# Substitutions in a nanobody against thioredoxin

The target is thioredoxin: MELLEVDLVKAILSKEEFELALKEAGERLVAVDFSATWCGPCRTIKPLFRSLSLKYEDVVFLEVDADECEELLRDLEIICIPTFQFYKNEEKVGEFCGAVKEKLEAIIAELK

The starting nanobody: EVQLLESGGGEVQPGGSLRLSCAASGFTVSDHIMSWYRQAPGKQREWVSTIEPSGTTHYAESVKGRFTISRDNAKNTLYLQMSSLRAEDTAVYYCARIVTYDLGGGTPFRYVWGQGTLVTVKP

Predicted structure:
Amino acid sequence: MELLEVDLVKAILSKEEFELALKEAGERLVAVDFSATWCGPCRTIKPLFRSLSLKYEDVVFLEVDADECEELLRDLEIICIPTFQFYKNEEKVGEFCGAVKEKLEAIIAELK
Amino acid sequence: EVQLLESGGGEVQPGGSLRLSCAASGFTVSDHIMSWYRQAPGKQREWVSTIEPSGTTHYAESVKGRFTISRDNAKNTLYLQMSSLRAEDTAVYYCARIVTYDLGGGTPFRYVWGQGTLVTVKP
């Protein structure tokens, strides 16, 4: 049984699931957190990402684990984590790497 | 030269056990994030298990309770103990080193792969 859900972040487990999530989001902003369990900075910024999912209910929040989805990260040429990517209409509209909280907040507020 | 050499693969009956080894040279296994991956014919490479320098271990849901990752620092070797093997575990198993860098801002990383060892679980 799942614990009580405290955020709206959807865990992505495959490249196919990622592509489907982008398609289903349509015109809504999609914010994607590429991370790994072994990444300290990733763990530090994850709570903010989750709280933002509750603040911006009209934005789709996804998380992708580097080990679980190695092919996807390779195809997207992600070589630094955490990396945040932003999509609208299945096209990337923003991206940055680093656990930079102010930047994460600002880009979502701007692009939503 | 950094090298990873897997061994211990072979044919086994369903329900059987195997221990895979990954002999490392050019670096110290316990200082790095080490993982096992596998690739079945016609499928994408799939993560199996990871051990961090701290000794913390992680497992894919499909192998939890059946596989155990470990290492022997004296032999500079990573292991994967596999038990209760099933036909769907048939694959080439790869040892991987995840090399990380602290360059500020984020955590750049890359994988270093071994050559693989074949595990065949007979139907």

Every structure and effect described here comes from a computed prediction of the interface, not from measurement.

## Step 1: P108M

The binder's P108 (numbered sequentially along the chain) sits in CDR3, against the target's C80. With methionine there, predicted affinity improves greatly. M108 reaches the target's I79 as well as C80, and the wider hydrophobic contact probably outweighs a hydrogen bond lost between binder Y37 and target D67. This variant becomes the baseline.

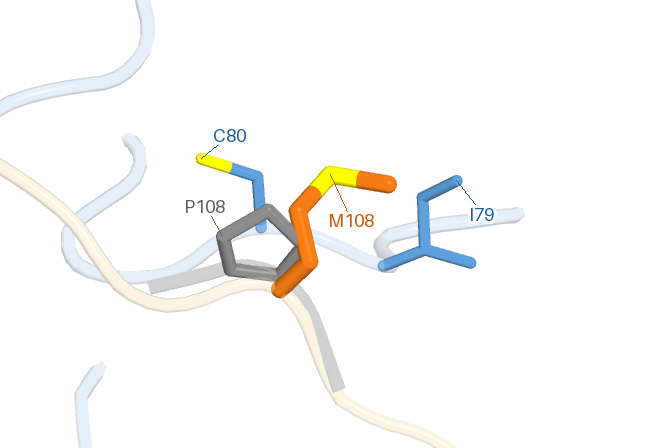
P108M beside target I79 and C80, with the old side chain gray, the new one orange and target residues blue. These views use one predicted model apiece and draw its polar contacts as dashes; the text follows the consensus of the predictions, so the two can differ.

## Step 2: T100M

T100, in CDR3, rests on the target's W38. Methionine is modeled here, and it appears to impair binding. M100 still meets W38, and binder Y37 regains its bond to target D67, so the contacts don't explain the decline. T100 stays.

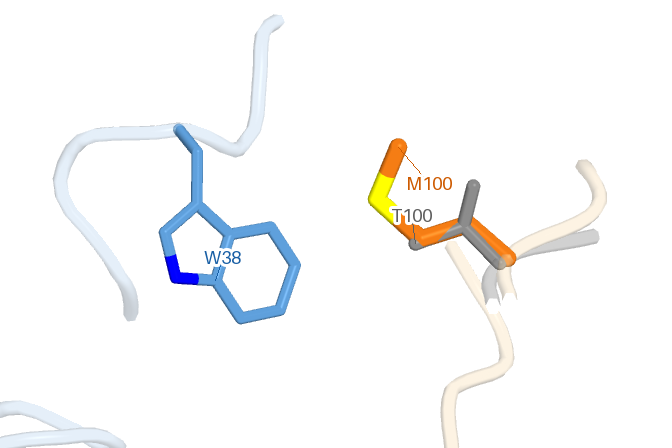
T100M beside target W38.

## Step 3: Y111R

Y111, in CDR3, hydrogen-bonds to the target's D67 and lies against E70. In silico, the Y111R variant's affinity improves over the baseline. Arginine forms a salt bridge with D67, bonds to the target's A66 backbone and keeps the E70 contact. Its positive charge likely suits this acidic patch, even though binder Y37 and F109 give up some contacts. R111 is carried forward.

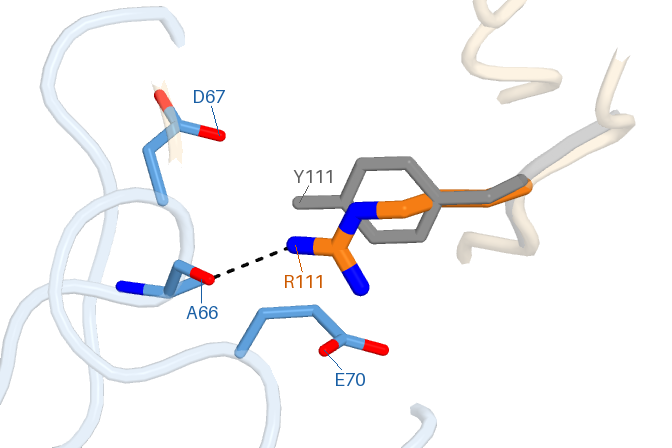
Y111R with target A66, D67 and E70.

## Step 4: E52F

E52, in CDR2, leans on the target's W38. The prediction for E52F is a large decline from the baseline. Phenylalanine also contacts W38, leaving no clear cause, though the site may prefer an acidic side chain. E52 stays.

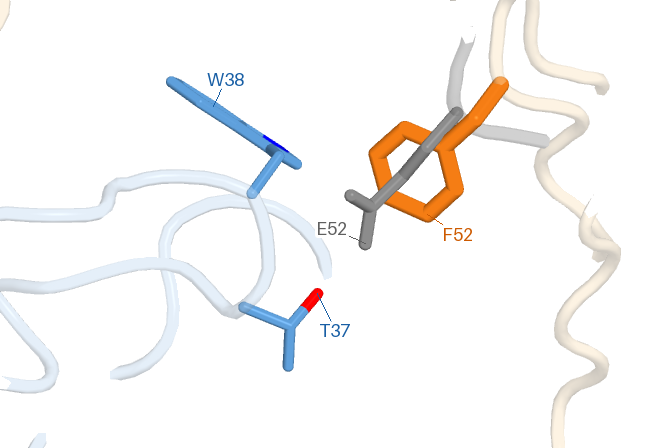
E52F near target T37 and W38.

## Step 5: H58T+R111E

H58, in CDR2, grazes the target's T37, while binder R111 pairs with target D67. With both replaced, predicted affinity worsens sharply. T58 has no stable contact, and E111 trades the salt bridge for a negative charge near the target's E70. Repulsion is a plausible cause, but the two effects can't be separated. Neither substitution is kept.

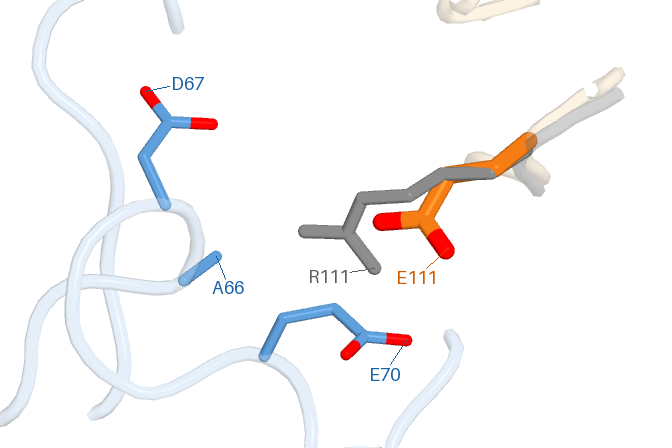
R111E with target A66, D67 and E70.

## Step 6: G106I

G106, in CDR3, only skims the target's P41, I81, P82 and G98. When isoleucine is modeled, binding appears unaffected. I106 settles against target C80, C97 and G98, but the added contact brings no evident benefit, and the baseline keeps glycine.

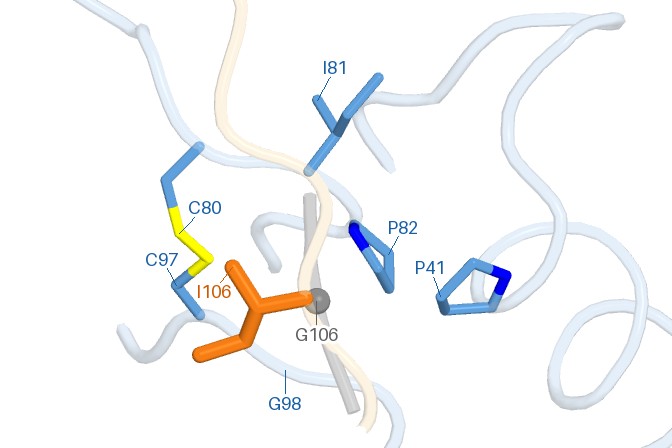
G106I among target P41, C80, I81, P82, C97 and G98.

## Step 7: T50S+R111K

T50, in CDR2, lightly touches the target's W38 and D67, and binder R111 holds the salt bridge. In silico, this variant's affinity falls far below the baseline. S50 only brushes D67, and K111 sits loosely by target A66, D67 and E70. Lysine may be unable to reproduce arginine's hydrogen bonds despite sharing its charge, although T50S could also contribute. Both are dropped.

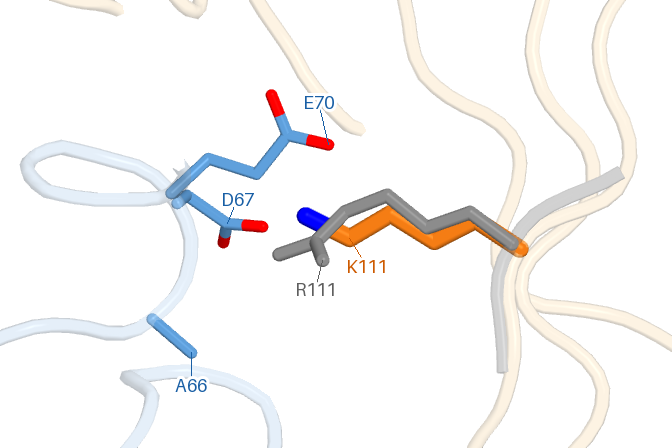
R111K with target A66, D67 and E70.

## Step 8: H58N+R111Y

This pair alters binder H58, at the edge of target T37, and returns R111, the partner of target D67, to tyrosine. The computed result is a decline, so the baseline stands. N58 remains marginal, while Y111 offers D67 a hydrogen bond in place of the salt bridge. That fits step 3, though H58N may share the cost.

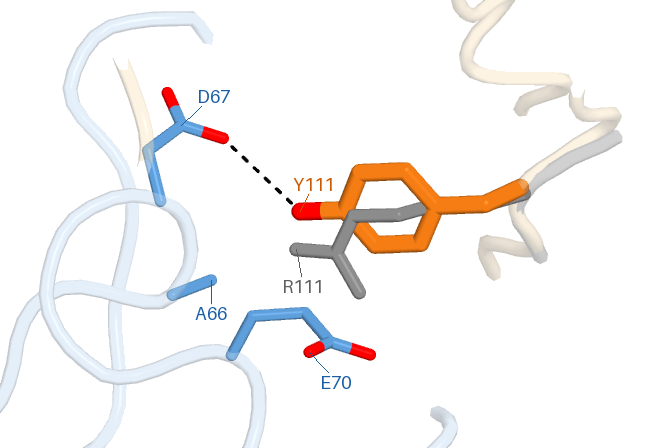
R111Y with target A66, D67 and E70.

## Step 9: G105D+T107L

In CDR3, G105 and T107 make backbone-to-backbone hydrogen bonds with the target's A99 and I81, respectively. With the two substitutions, predicted affinity improves. Both bonds survive, and L107 adds packing against target W38 and C39. That hydrophobic contact is a possible reason, but neither change is tested alone. Both join the baseline.

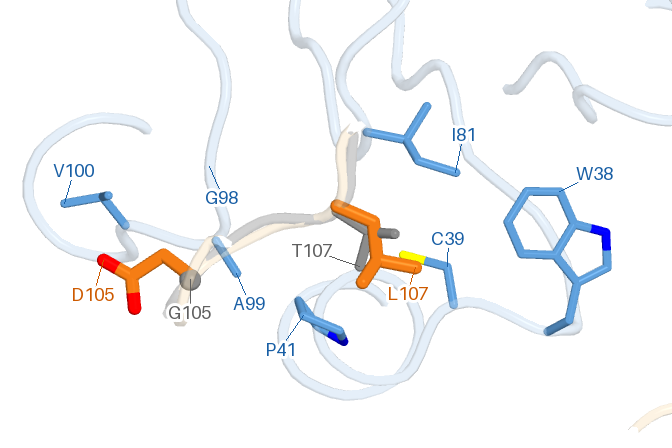
G105D+T107L with target W38, C39, P41, I81, G98, A99 and V100.

## Step 10: I98F

I98, in CDR3, sits against the target's W38. Modeling phenylalanine here appears to weaken binding. F98 keeps that contact, but binder R111 loses its salt bridge to target D67, perhaps because the larger ring disturbs its surroundings. I98 stays.

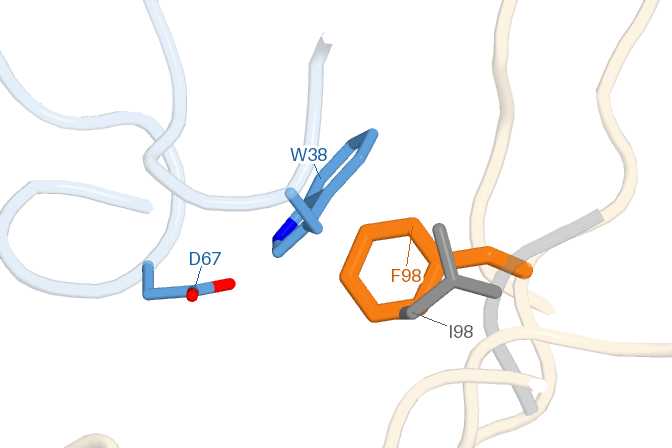
I98F near target W38 and D67.

## Step 11: L107V

The binder's L107 touches target W38 and C39 and bonds to the I81 backbone. In silico, the valine variant's affinity is on par with the baseline. V107 keeps the bond and the C39 contact while exchanging W38 for target P41, apparently an even trade. Leucine is retained.

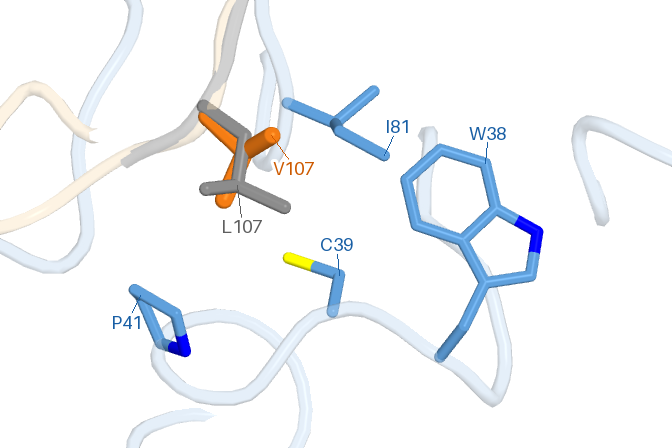
L107V with target W38, C39, P41 and I81.

## Step 12: G106Y

The binder's G106 now makes only glancing contact with target P41, I81 and P82. The prediction for tyrosine shows no real departure from the baseline. Y106 lies on target C80, C97 and G98, as isoleucine does, suggesting room for bulk but little reward. Glycine remains.

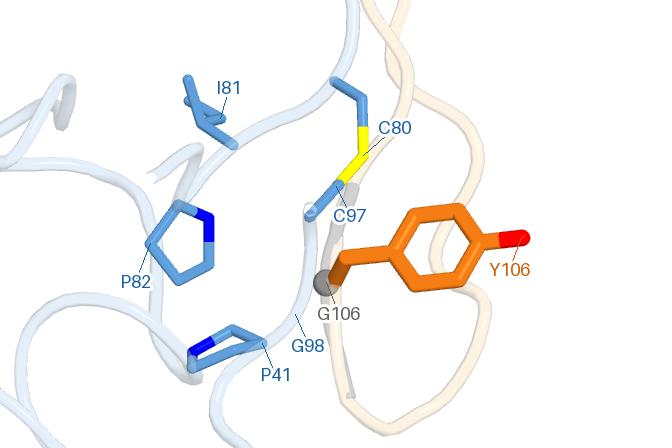
G106Y among target P41, C80, I81, P82, C97 and G98.

## Step 13: M108L

In the current baseline, binder M108 rests on target I79. With leucine, predicted affinity is maintained. L108 contacts both I79 and the neighboring C80, so another sizable hydrophobic side chain seems to serve equally well. The baseline keeps methionine.

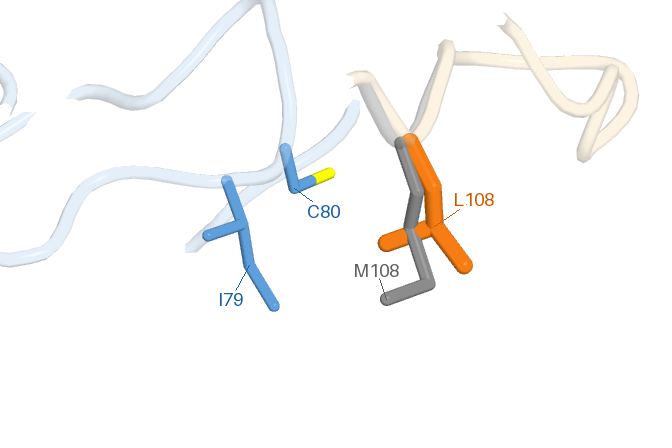
M108L beside target I79 and C80.

## Step 14: E52R

This substitution reverses the charge of binder E52, next to target W38. As modeled, it appears to impair binding. R52 keeps the W38 contact and bonds to the target's T37 backbone, but it also approaches target R43. That nearby positive charge may be why glutamate does better. E52 stays.

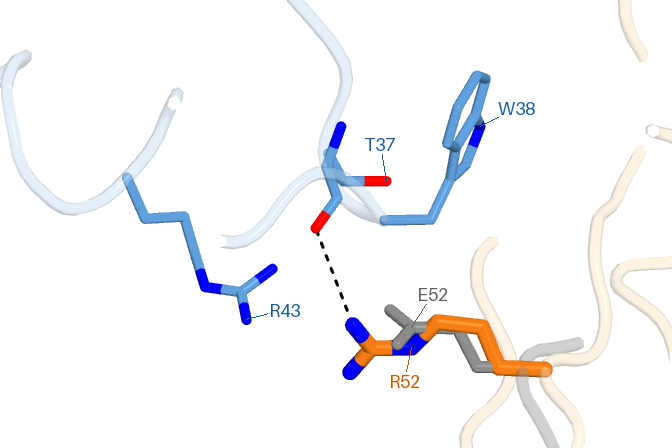
E52R near target T37, W38 and R43.

## Step 15: E52Y+T100L

The binder's E52 and T100 both flank target W38. In silico, replacing them lowers affinity steeply. Both new side chains still touch W38, and Y52 adds hydrogen bonds to the target backbone at T37 and W38. The contacts don't account for the loss, though it echoes the single substitutions at both positions. The pair is discarded.

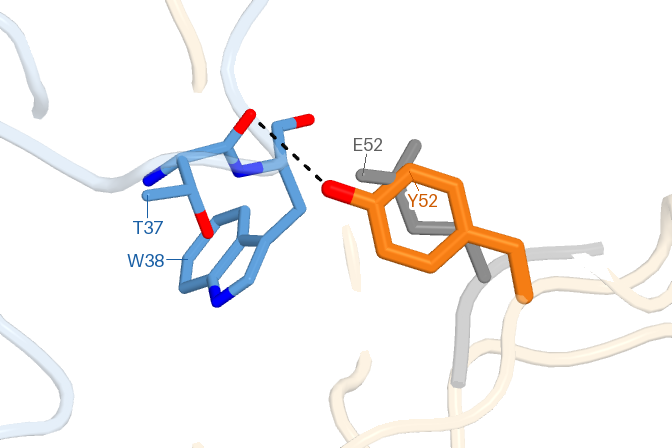
E52Y near target T37 and W38.

## Step 16: T50N+L103W

Binder T50 brushes target W38 and D67, and L103, in CDR3, just reaches target C80. Computed affinity for the pair is about level with the baseline. N50 hydrogen-bonds to D67, W103 lies against C80, and binder D105 meets target V100. The cost of shedding water from polar groups may offset these gains. Neither substitution is adopted.

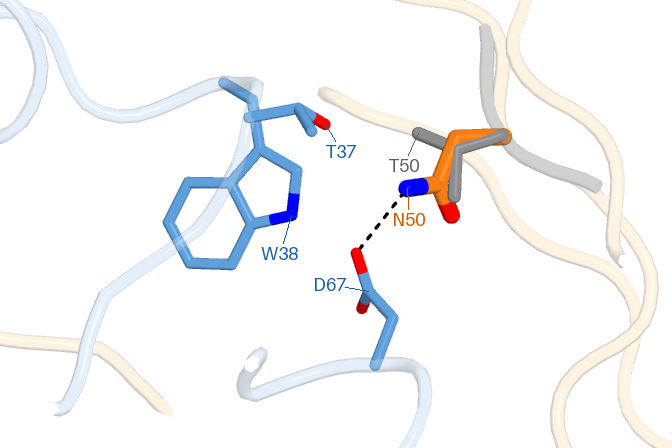
T50N with target T37, W38 and D67.

## Step 17: G106L

Leucine replaces binder G106, on the fringe of target P41, I81 and P82. Predicted affinity holds steady. L106 finds target C80, C97 and G98, like isoleucine and tyrosine before it, so covering this patch seems to add little. The baseline is unchanged.

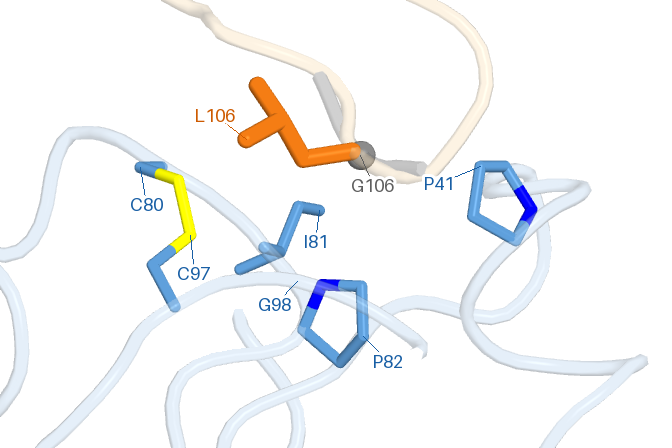
G106L among target P41, C80, I81, P82, C97 and G98.

## Step 18: M108V

Valine shortens binder M108, which lies against target I79. In the model, binding appears unaffected. V108 only grazes target I79 and C80, so packing alone may not explain step 1; freeing the backbone from proline could matter too. M108 stays.

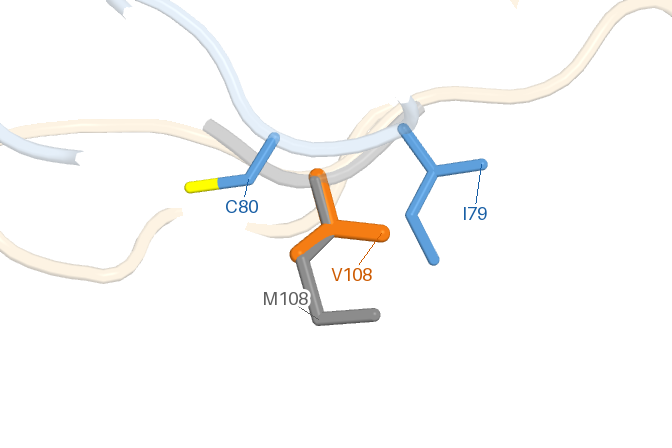
M108V beside target I79 and C80.

## Step 19: T100W

Tryptophan replaces binder T100, a compact neighbor of target W38. In silico, affinity declines relative to the baseline. W100 makes no lasting contact with the target, possibly because it is too large for the space threonine occupies. T100 is kept.

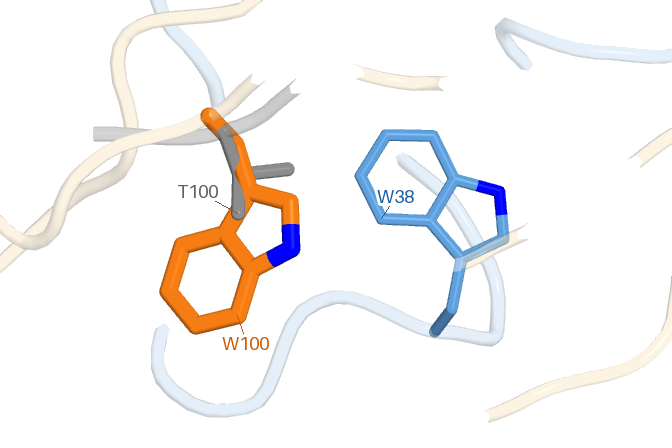
T100W beside target W38.

## The resulting design: G105D+T107L+P108M+Y111R

The best design overall is the baseline set in step 9. It is predicted to bind far better than the start, and its interface is modeled with confidence.

Its sequence: EVQLLESGGGEVQPGGSLRLSCAASGFTVSDHIMSWYRQAPGKQREWVSTIEPSGTTHYAESVKGRFTISRDNAKNTLYLQMSSLRAEDTAVYYCARIVTYDLGDGLMFRRVWGQGTLVTVKP

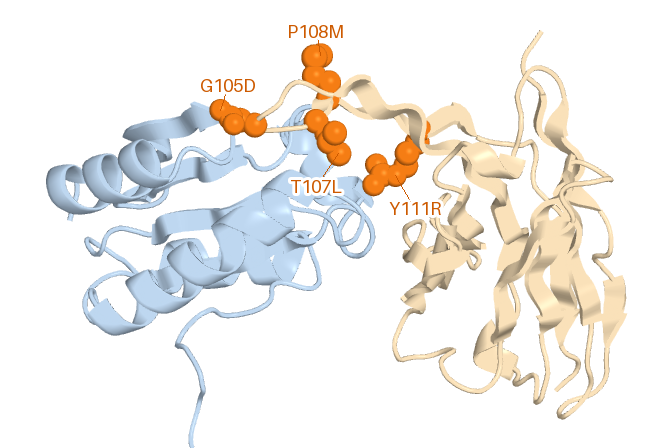
The whole complex, with thioredoxin pale blue, the nanobody pale orange and side chains that differ from the start as orange spheres.

## What thioredoxin wants from a binder

The predictions favor arginine at binder position 111, facing the target's acidic D67 and E70, with framework residues Y37, Q44 and W47 lining the same acidic stretch. Tyrosine does less well at 111, and lysine and glutamate both appear in much poorer pairs.

They also favor a CDR3 whose backbone at 105, 107 and 109 bonds to the target's A99, I81 and I79, with F109 packed alongside. Leucine or valine suits 107, as modeled with D105. Methionine, leucine or valine suits 108, where proline is best avoided. Extra bulk at 106 is tolerated without gain.

Around the target's W38, the favored design keeps binder I33, E52, I98 and T100. The changes to avoid there are aromatic or positive side chains at 52 and bulkier ones at 98 or 100: every such variant tried lowers predicted affinity, even when it adds contacts.